Substitutions in a nanobody against a HicB family antitoxin

Our target is the HicB family antitoxin component of a toxin-antitoxin system from Lentilactobacillus.

Target sequence: MKRQKNIVIYPAVFDPDVGGINVTFPDVPEAITFGKNDNDAAYYANDVLGLVLANRKNLPKSSTVKDIKLTDGQYVVMIAVDLDEAKKKIKSPTVRKNTTIPADLDEKAREAGINFSEVLTEALKDKLDE

Starting nanobody, with each chain numbered sequentially rather than by an antibody scheme: DVQLVESGGGLVQAGGSLRLSCAASGFTFSYAMLYWGRQAPGKGREWVSDINFLGDRKYYASSVKGRFTISRDNAKNTLYLQMNNLKPEDTALYYCVKPDLSGGKVVRVWGQGTQVTVSS

Co-folded model of the target and the binder:
Amino acid sequence: MKRQKNIVIYPAVFDPDVGGINVTFPDVPEAITFGKNDNDAAYYANDVLGLVLANRKNLPKSSTVKDIKLTDGQYVVMIAVDLDEAKKKIKSPTVRKNTTIPADLDEKAREAGINFSEVLTEALKDKLDE
Amino acid sequence: DVQLVESGGGLVQAGGSLRLSCAASGFTFSYAMLYWGRQAPGKGREWVSDINFLGDRKYYASSVKGRFTISRDNAKNTLYLQMNNLKPEDTALYYCVKPDLSGGKVVRVWGQGTQVTVSS
Repeated sequence: MKRQKNIVIYPAVFDPDVGGINVTFPDVPEAITFGKNDNDAAYYANDVLGLVLANRKNLPKSSTVKDIKLTDGQYVVMIAVDLDEAKKKIKSPTVRKNTTIPADLDEKAREAGINFSEVLTEALKDKLDE
Repeated sequence: DVQLVESGGGLVQAGGSLRLSCAASGFTFSYAMLYWGRQAPGKGREWVSDINFLGDRKYYASSVKGRFTISRDNAKNTLYLQMNNLKPEDTALYYCVKPDLSGGKVVRVWGQGTQVTVSS
């Protein structure tokens, strides 16, 4: 059964300042961030928008770009966020898996302070091309 | 109301260490990017370091990189600055800073600051 995408899109106002770009959302006043450049700012804009909206019952109405009042140097960047992905970032359910590994590898890994769950998770993501 | 209260400053000899704390209230701490600024005597305010929402991206001014470490504890609503190998040039009033929104423009909310004095 095909899962329906839960994508929302909101305009962000990018406002260059000394050392970076400030980011605000006219429709989401709690979502304030900044980045070093456009790509960095867009990356954090997606993160903060998802953090603020992921568990909201009622989503704010998205403003029309032409209705957004800008001052000198500001520009609009449309930010899309997958709310299902954002919910996963906030809550990451885990399951317990029992497995075995060679005893000498177990000893070396423990001495090195390796977190087995982190390594297993990362290796699985690589195998799944995620 | 947003409140930012810095602590942990003091007098320290060159080469020493201090750990600054900023207790925050009046907003959702985990949604805020936060940073440390400082103001040396007779100089303007200078950005020192910032940290993103989850604490997984950190940035530093070139003058402090390798010596200072920013961190946050979202469960305690607290921002930290670990300052190692302090130099007399680090003498300043250190501020915790939060971006906020006023009239459609980002403004900065500053705490009252904590004094760091490094003797040679």

Every binding outcome here is calculated from a predicted structure, so neither structures nor outcomes are measured.

We begin with F29S, in the binder's CDR1, where Phe29 has no steady contact with the target. Predicted binding is improved, and this design becomes the baseline. Ser29 makes no steady contact either, but binder Asp50 and Asn52 gain hydrogen bonds to target Tyr44 and Asp47, respectively. The effect is probably indirect, through how the loops settle.

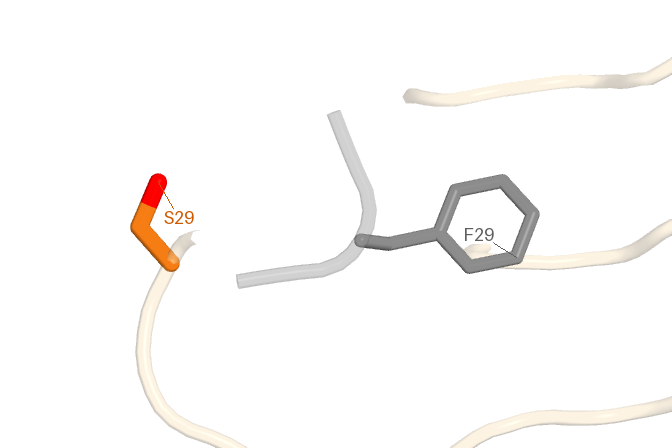
F29S is shown with the old side chain gray and the new one orange; target residues, blue in these close-ups, are too distant to appear here. Here and below, any dashes link polar atoms that lie close in one sampled model; the text counts only contacts that most of the models share.

Next, S29F restores the phenylalanine, while A32S replaces a CDR1 alanine that grazes target Ile32, Thr33 and Val48. The calculation disfavors the pair. Neither new residue holds a contact, the binder shifts, and its Asp50 loses the bond to target Tyr44. Undoing the first substitution may be enough to explain this.

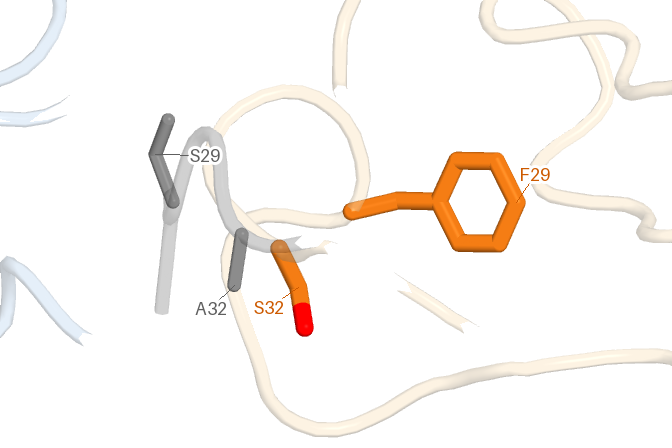
A32S and S29F are shown, with no target residue near enough to draw.

In CDR2 we try N52Y and Y59F. Both original residues lie against target Tyr44, and the asparagine also bonds to target Asp47. Predicted binding is reduced. The new rings keep those contacts, but the pose moves and binder Asp50 again loses its hydrogen bond, perhaps because position 52 has little spare room.

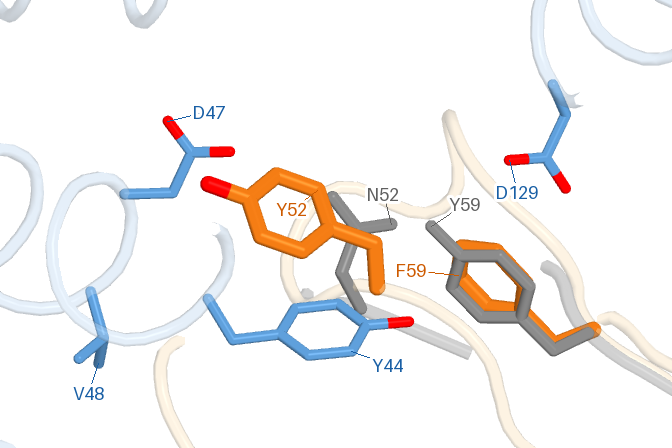
N52Y and Y59F appear with target Tyr44, Asp47 and Val48.

Y31W enlarges a CDR1 ring that rests on target Leu51 and Val52. This is predicted to be damaging. Tryptophan reaches the same hydrophobic pair, but binder Asp56 loses a salt bridge to target Lys89, and binder Arg57 a hydrogen bond to target Asn46. The larger ring may nudge CDR2.

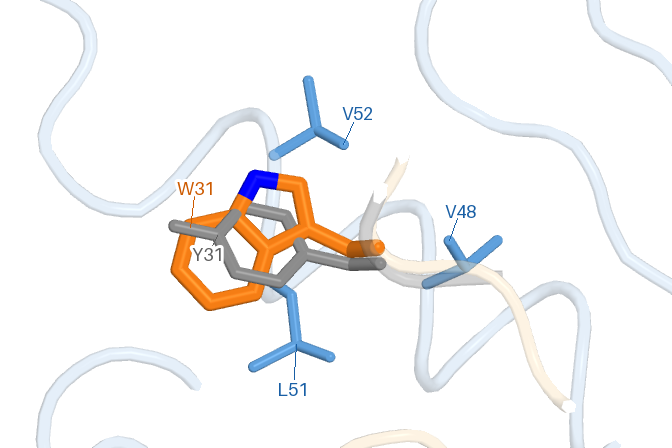
Y31W is drawn beside target Val48, Leu51 and Val52.

Now take M33W, at a CDR1 methionine lying against target Phe34 and Tyr44. The design is disfavored by the calculation. Tryptophan keeps only the tyrosine contact, and binder Asn52 loses its hold on target Tyr44 and Asp47, which suggests crowding.

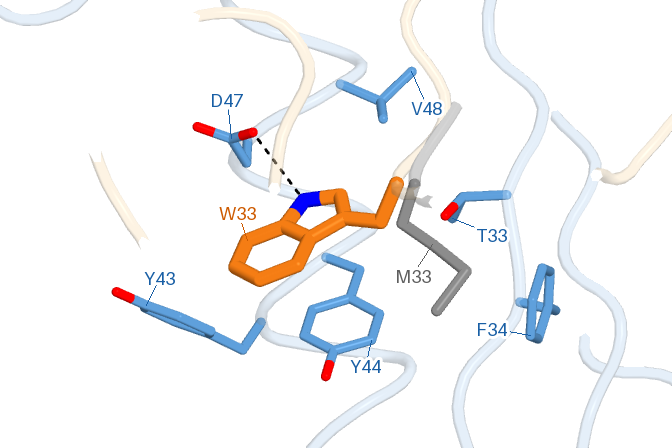
M33W sits among target Thr33, Phe34, Tyr44 and Asp47.

Y31M comes together with R108V. Binder Tyr31 covers target Leu51 and Val52, while Arg108, in CDR3, forms a salt bridge with target Asp17, bonds to the Val18 backbone and touches Phe34. Predicted binding is sharply reduced, and the binder cannot be placed reliably. Valine has neither arginine's reach nor its charge, though either substitution could be responsible.

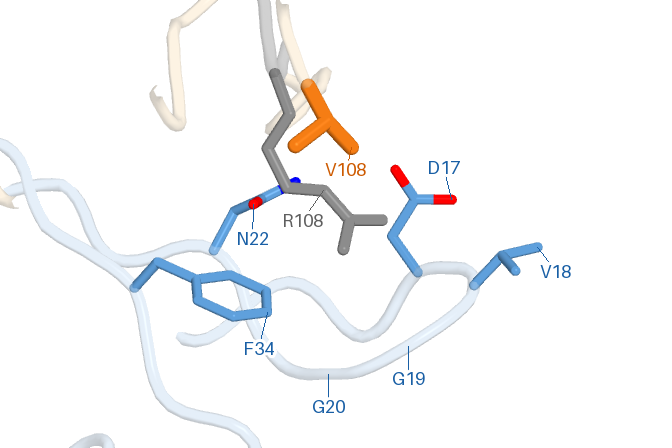
R108V is laid onto the baseline pose near target Asp17, Val18 and Phe34.

S30H and N52H put histidines at a CDR1 serine without steady contacts and at the asparagine that meets target Tyr44 and Asp47. The calculation strongly disfavors this design. Binder His30 brushes target Leu51, and His52 keeps the asparagine's partners. Yet the pose shifts, costing binder Asp50 its hydrogen bond and binder Tyr35 its contact with target Phe34. Bulk at position 52 is again a plausible cause.

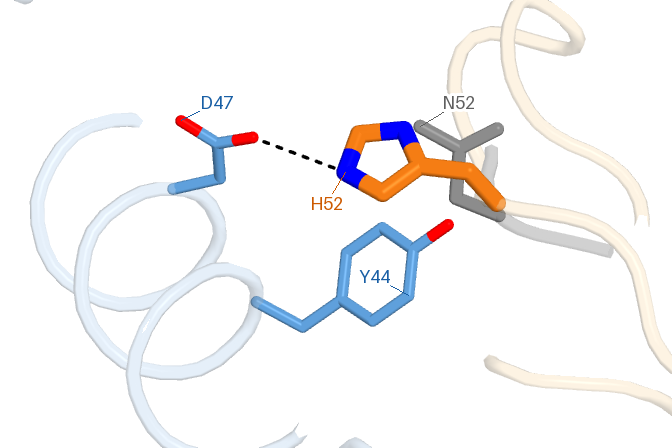
N52H is shown with target Tyr44 and Asp47.

Consider D50I with V106Y. The CDR2 aspartate bonds to target Tyr44, and the CDR3 valine lies on target Asn22, Thr24 and Ile32. The combination is predicted to be very damaging, and no dependable complex emerges. An isoleucine side chain cannot hydrogen-bond, which may matter, but this design does not separate the two substitutions.

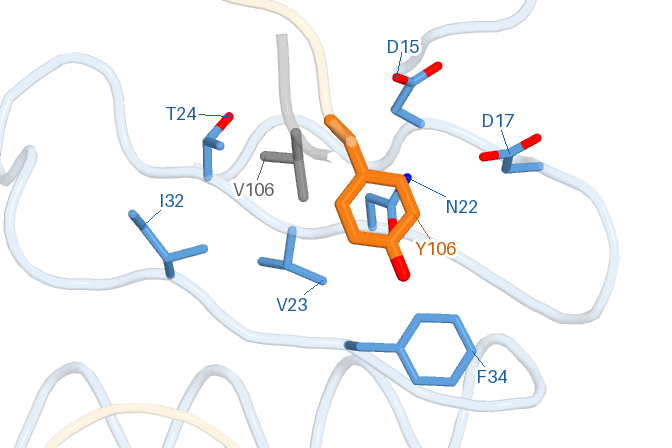
V106Y is placed on the baseline pose by target Asn22, Thr24 and Ile32.

N52F returns to the asparagine bonded to target Asp47, and K105F replaces a CDR3 lysine with no steady partner. Predicted binding is greatly reduced. The pose is too uncertain to read, although this is another ring at position 52, and one unable to supply that bond.

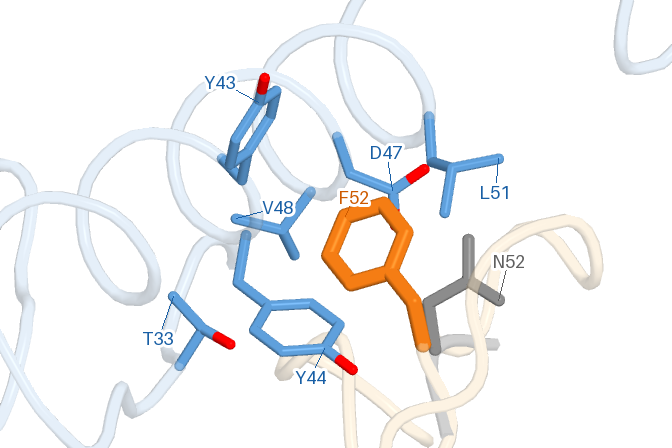
N52F is overlaid on the baseline pose near target Tyr44, Asp47 and Val48.

Within CDR3, P99V replaces a proline resting on target Thr33 and Phe34, and R108Y replaces the arginine paired with target Asp17. The design is heavily disfavored by the calculation, again without a trustworthy pose. The loop may need the proline's rigidity, the arginine's charge, or both.

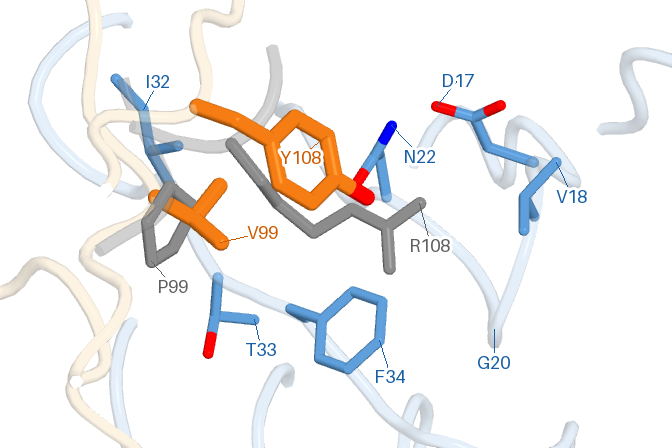
P99V and R108Y are set on the baseline pose with target Asp17, Asn22, Thr33 and Phe34.

Then come A32L and R57I. The alanine only skims the target, while the CDR2 arginine bonds to target Asn46 and the Tyr43 backbone, touches Asp47 and sits near the like charge of Lys89. Predicted binding is essentially unchanged, so we keep the baseline. Binder Leu32 grazes target Ile32, and binder Ile57 lies against target Tyr44 and Asp47. New packing and less repulsion may offset the lost bonds.

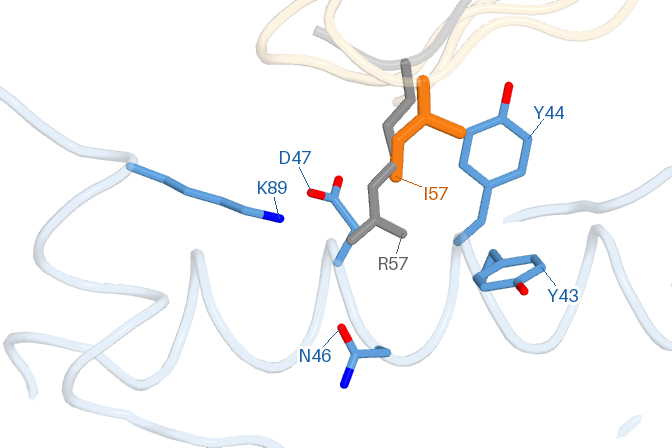
R57I appears with target Tyr43, Tyr44, Asn46, Asp47 and Lys89.

Back in CDR1, M33N replaces the methionine on target Phe34 and Tyr44, and L34A trims a leucine with no steady contact. This is predicted to be advantageous, and both substitutions enter the baseline. Binder Asn33 keeps the packing and adds hydrogen bonds to target Thr33 and the Phe34 backbone. Binder Ala34 hardly reaches the target, while binder Asp50 gains a salt bridge to target Lys36. A small amide seems to suit the polar groups of this target strand, though the alanine may contribute.

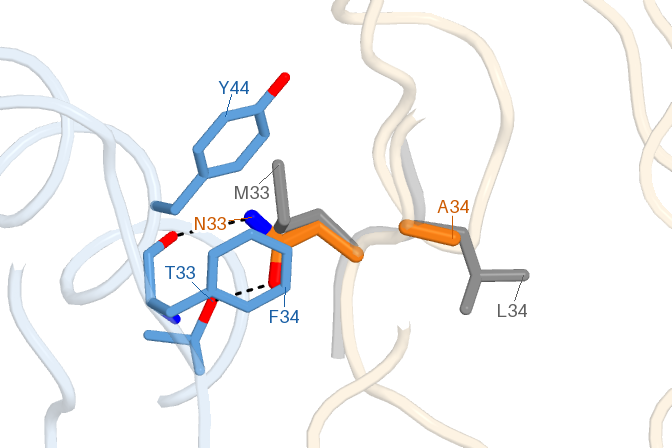
M33N and L34A face target Thr33, Phe34 and Tyr44.

From there we try Y31M with R108Y. The tyrosine still covers target Leu51 and Val52, and the arginine now engages target Asp17, Gly19, Asn22 and Phe34. The calculation disfavors this by a wide margin. Binder Met31 keeps the hydrophobic contacts and Tyr108 still bonds to target Asn22, but the salt bridges to target Asp17 and Lys36 both vanish. Lost charge pairing is a reasonable suspect, although methionine may also fit less well.

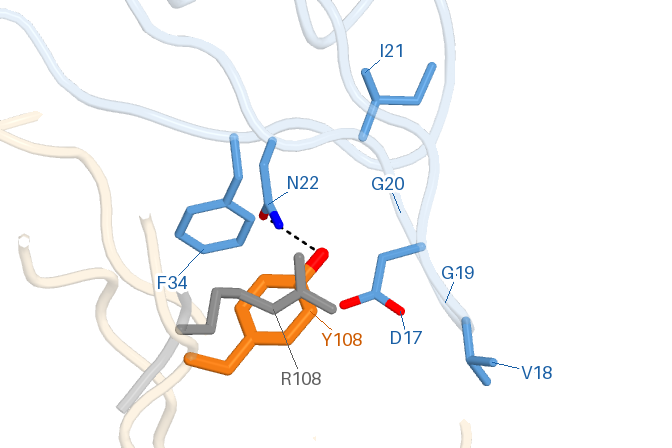
R108Y is drawn with target Asp17, Gly19, Asn22 and Phe34.

K58T changes a CDR2 lysine that has no steady target contact. It is predicted to be tolerated, without a gain, and the baseline stays. Threonine finds no partner either, which probably explains the indifference.

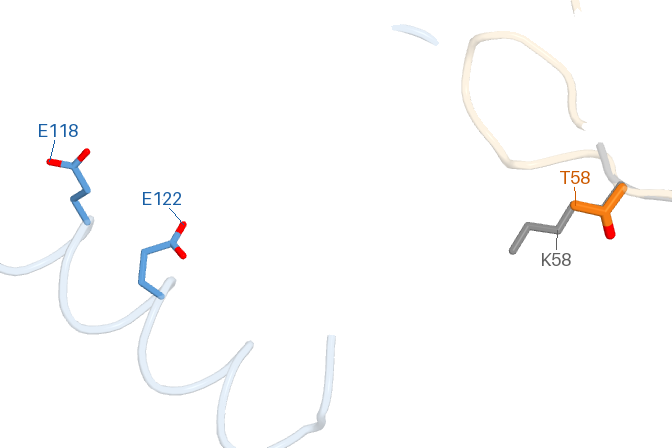
K58T is shown with target Glu118 and Glu122.

Now K58T is joined by S30K, at a serine that likewise lacks a steady partner. The calculation favors the pair, and both are carried forward. Neither new residue holds the target, but binder Arg57 leaves target Asn46 and Asp47 for a salt bridge with Asp40 and packing on Tyr44. Since K58T alone is neutral, S30K appears to matter, by itself or in combination. The contacts do not show how it acts.

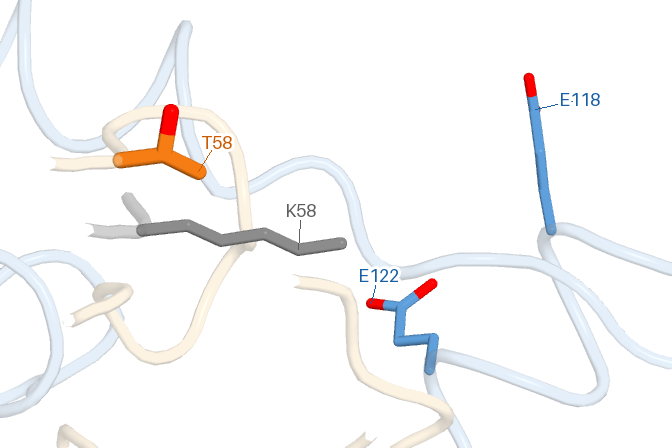
K58T, here made alongside S30K, appears with target Glu118 and Glu122.

R57W replaces that arginine, which meets target Asp40, Tyr43 and Tyr44, and V106Y replaces the valine on target Asn22 and Ile32. Predicted binding is about unchanged, and neither substitution is kept. Binder Trp57 lies on both tyrosines without the salt bridge. Binder Tyr106 packs more widely and bonds to target Asn22 and the Thr33 backbone, while binder Arg108 loses its bridge to target Asp17. Gains and losses apparently cancel.

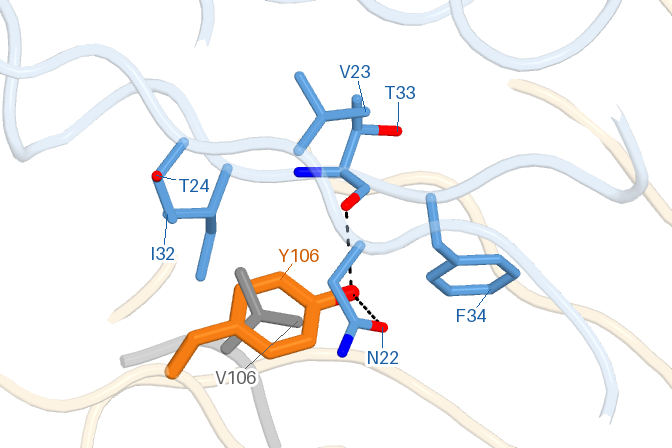
V106Y lies beside target Asn22, Thr24, Ile32 and Thr33.

The best design therefore carries F29S, S30K, M33N, L34A and K58T, and its predicted binding is greatly improved over the start, with a confidently modelled interface.

Final sequence: DVQLVESGGGLVQAGGSLRLSCAASGFTSKYANAYWGRQAPGKGREWVSDINFLGDRTYYASSVKGRFTISRDNAKNTLYLQMNNLKPEDTALYYCVKPDLSGGKVVRVWGQGTQVTVSS

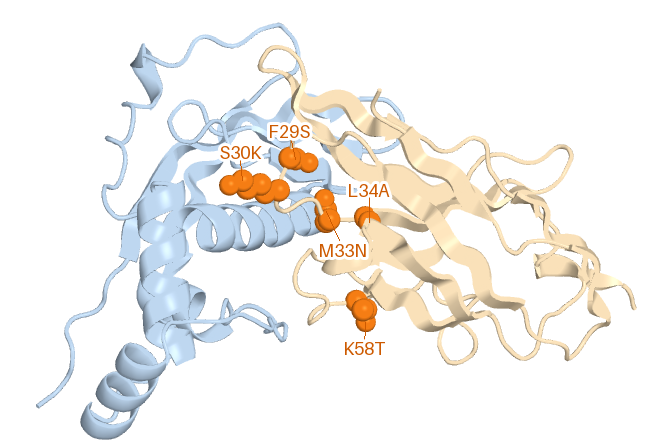
The whole final complex shows the target in pale blue and the binder in pale orange, with side chains that differ from the start as orange spheres.

So what does this target want? Along its strand at Thr33 and Phe34, the predictions favor compact packing with hydrogen bonds, supplied by binder Asn33, introduced with Ala34, and supported by Tyr35 and Pro99. On the target helix, they favor short polar side chains, binder Asp50 and Asn52, bonding to target Tyr44 and Asp47, with binder Tyr31 covering target Leu51 and Val52. Around these sit complementary charges: binder Arg108 with target Asp17, binder Asp50 with target Lys36, and the more replaceable binder Arg57 with target Asp40.

The predictions also favor serine at binder position 29 and lysine at 30 alongside Thr58, apparently for indirect reasons. They argue against tryptophan at 31 or 33 and, on the evidence of paired substitutions only, against rings at 52 or giving up binder Asp50 or Arg108.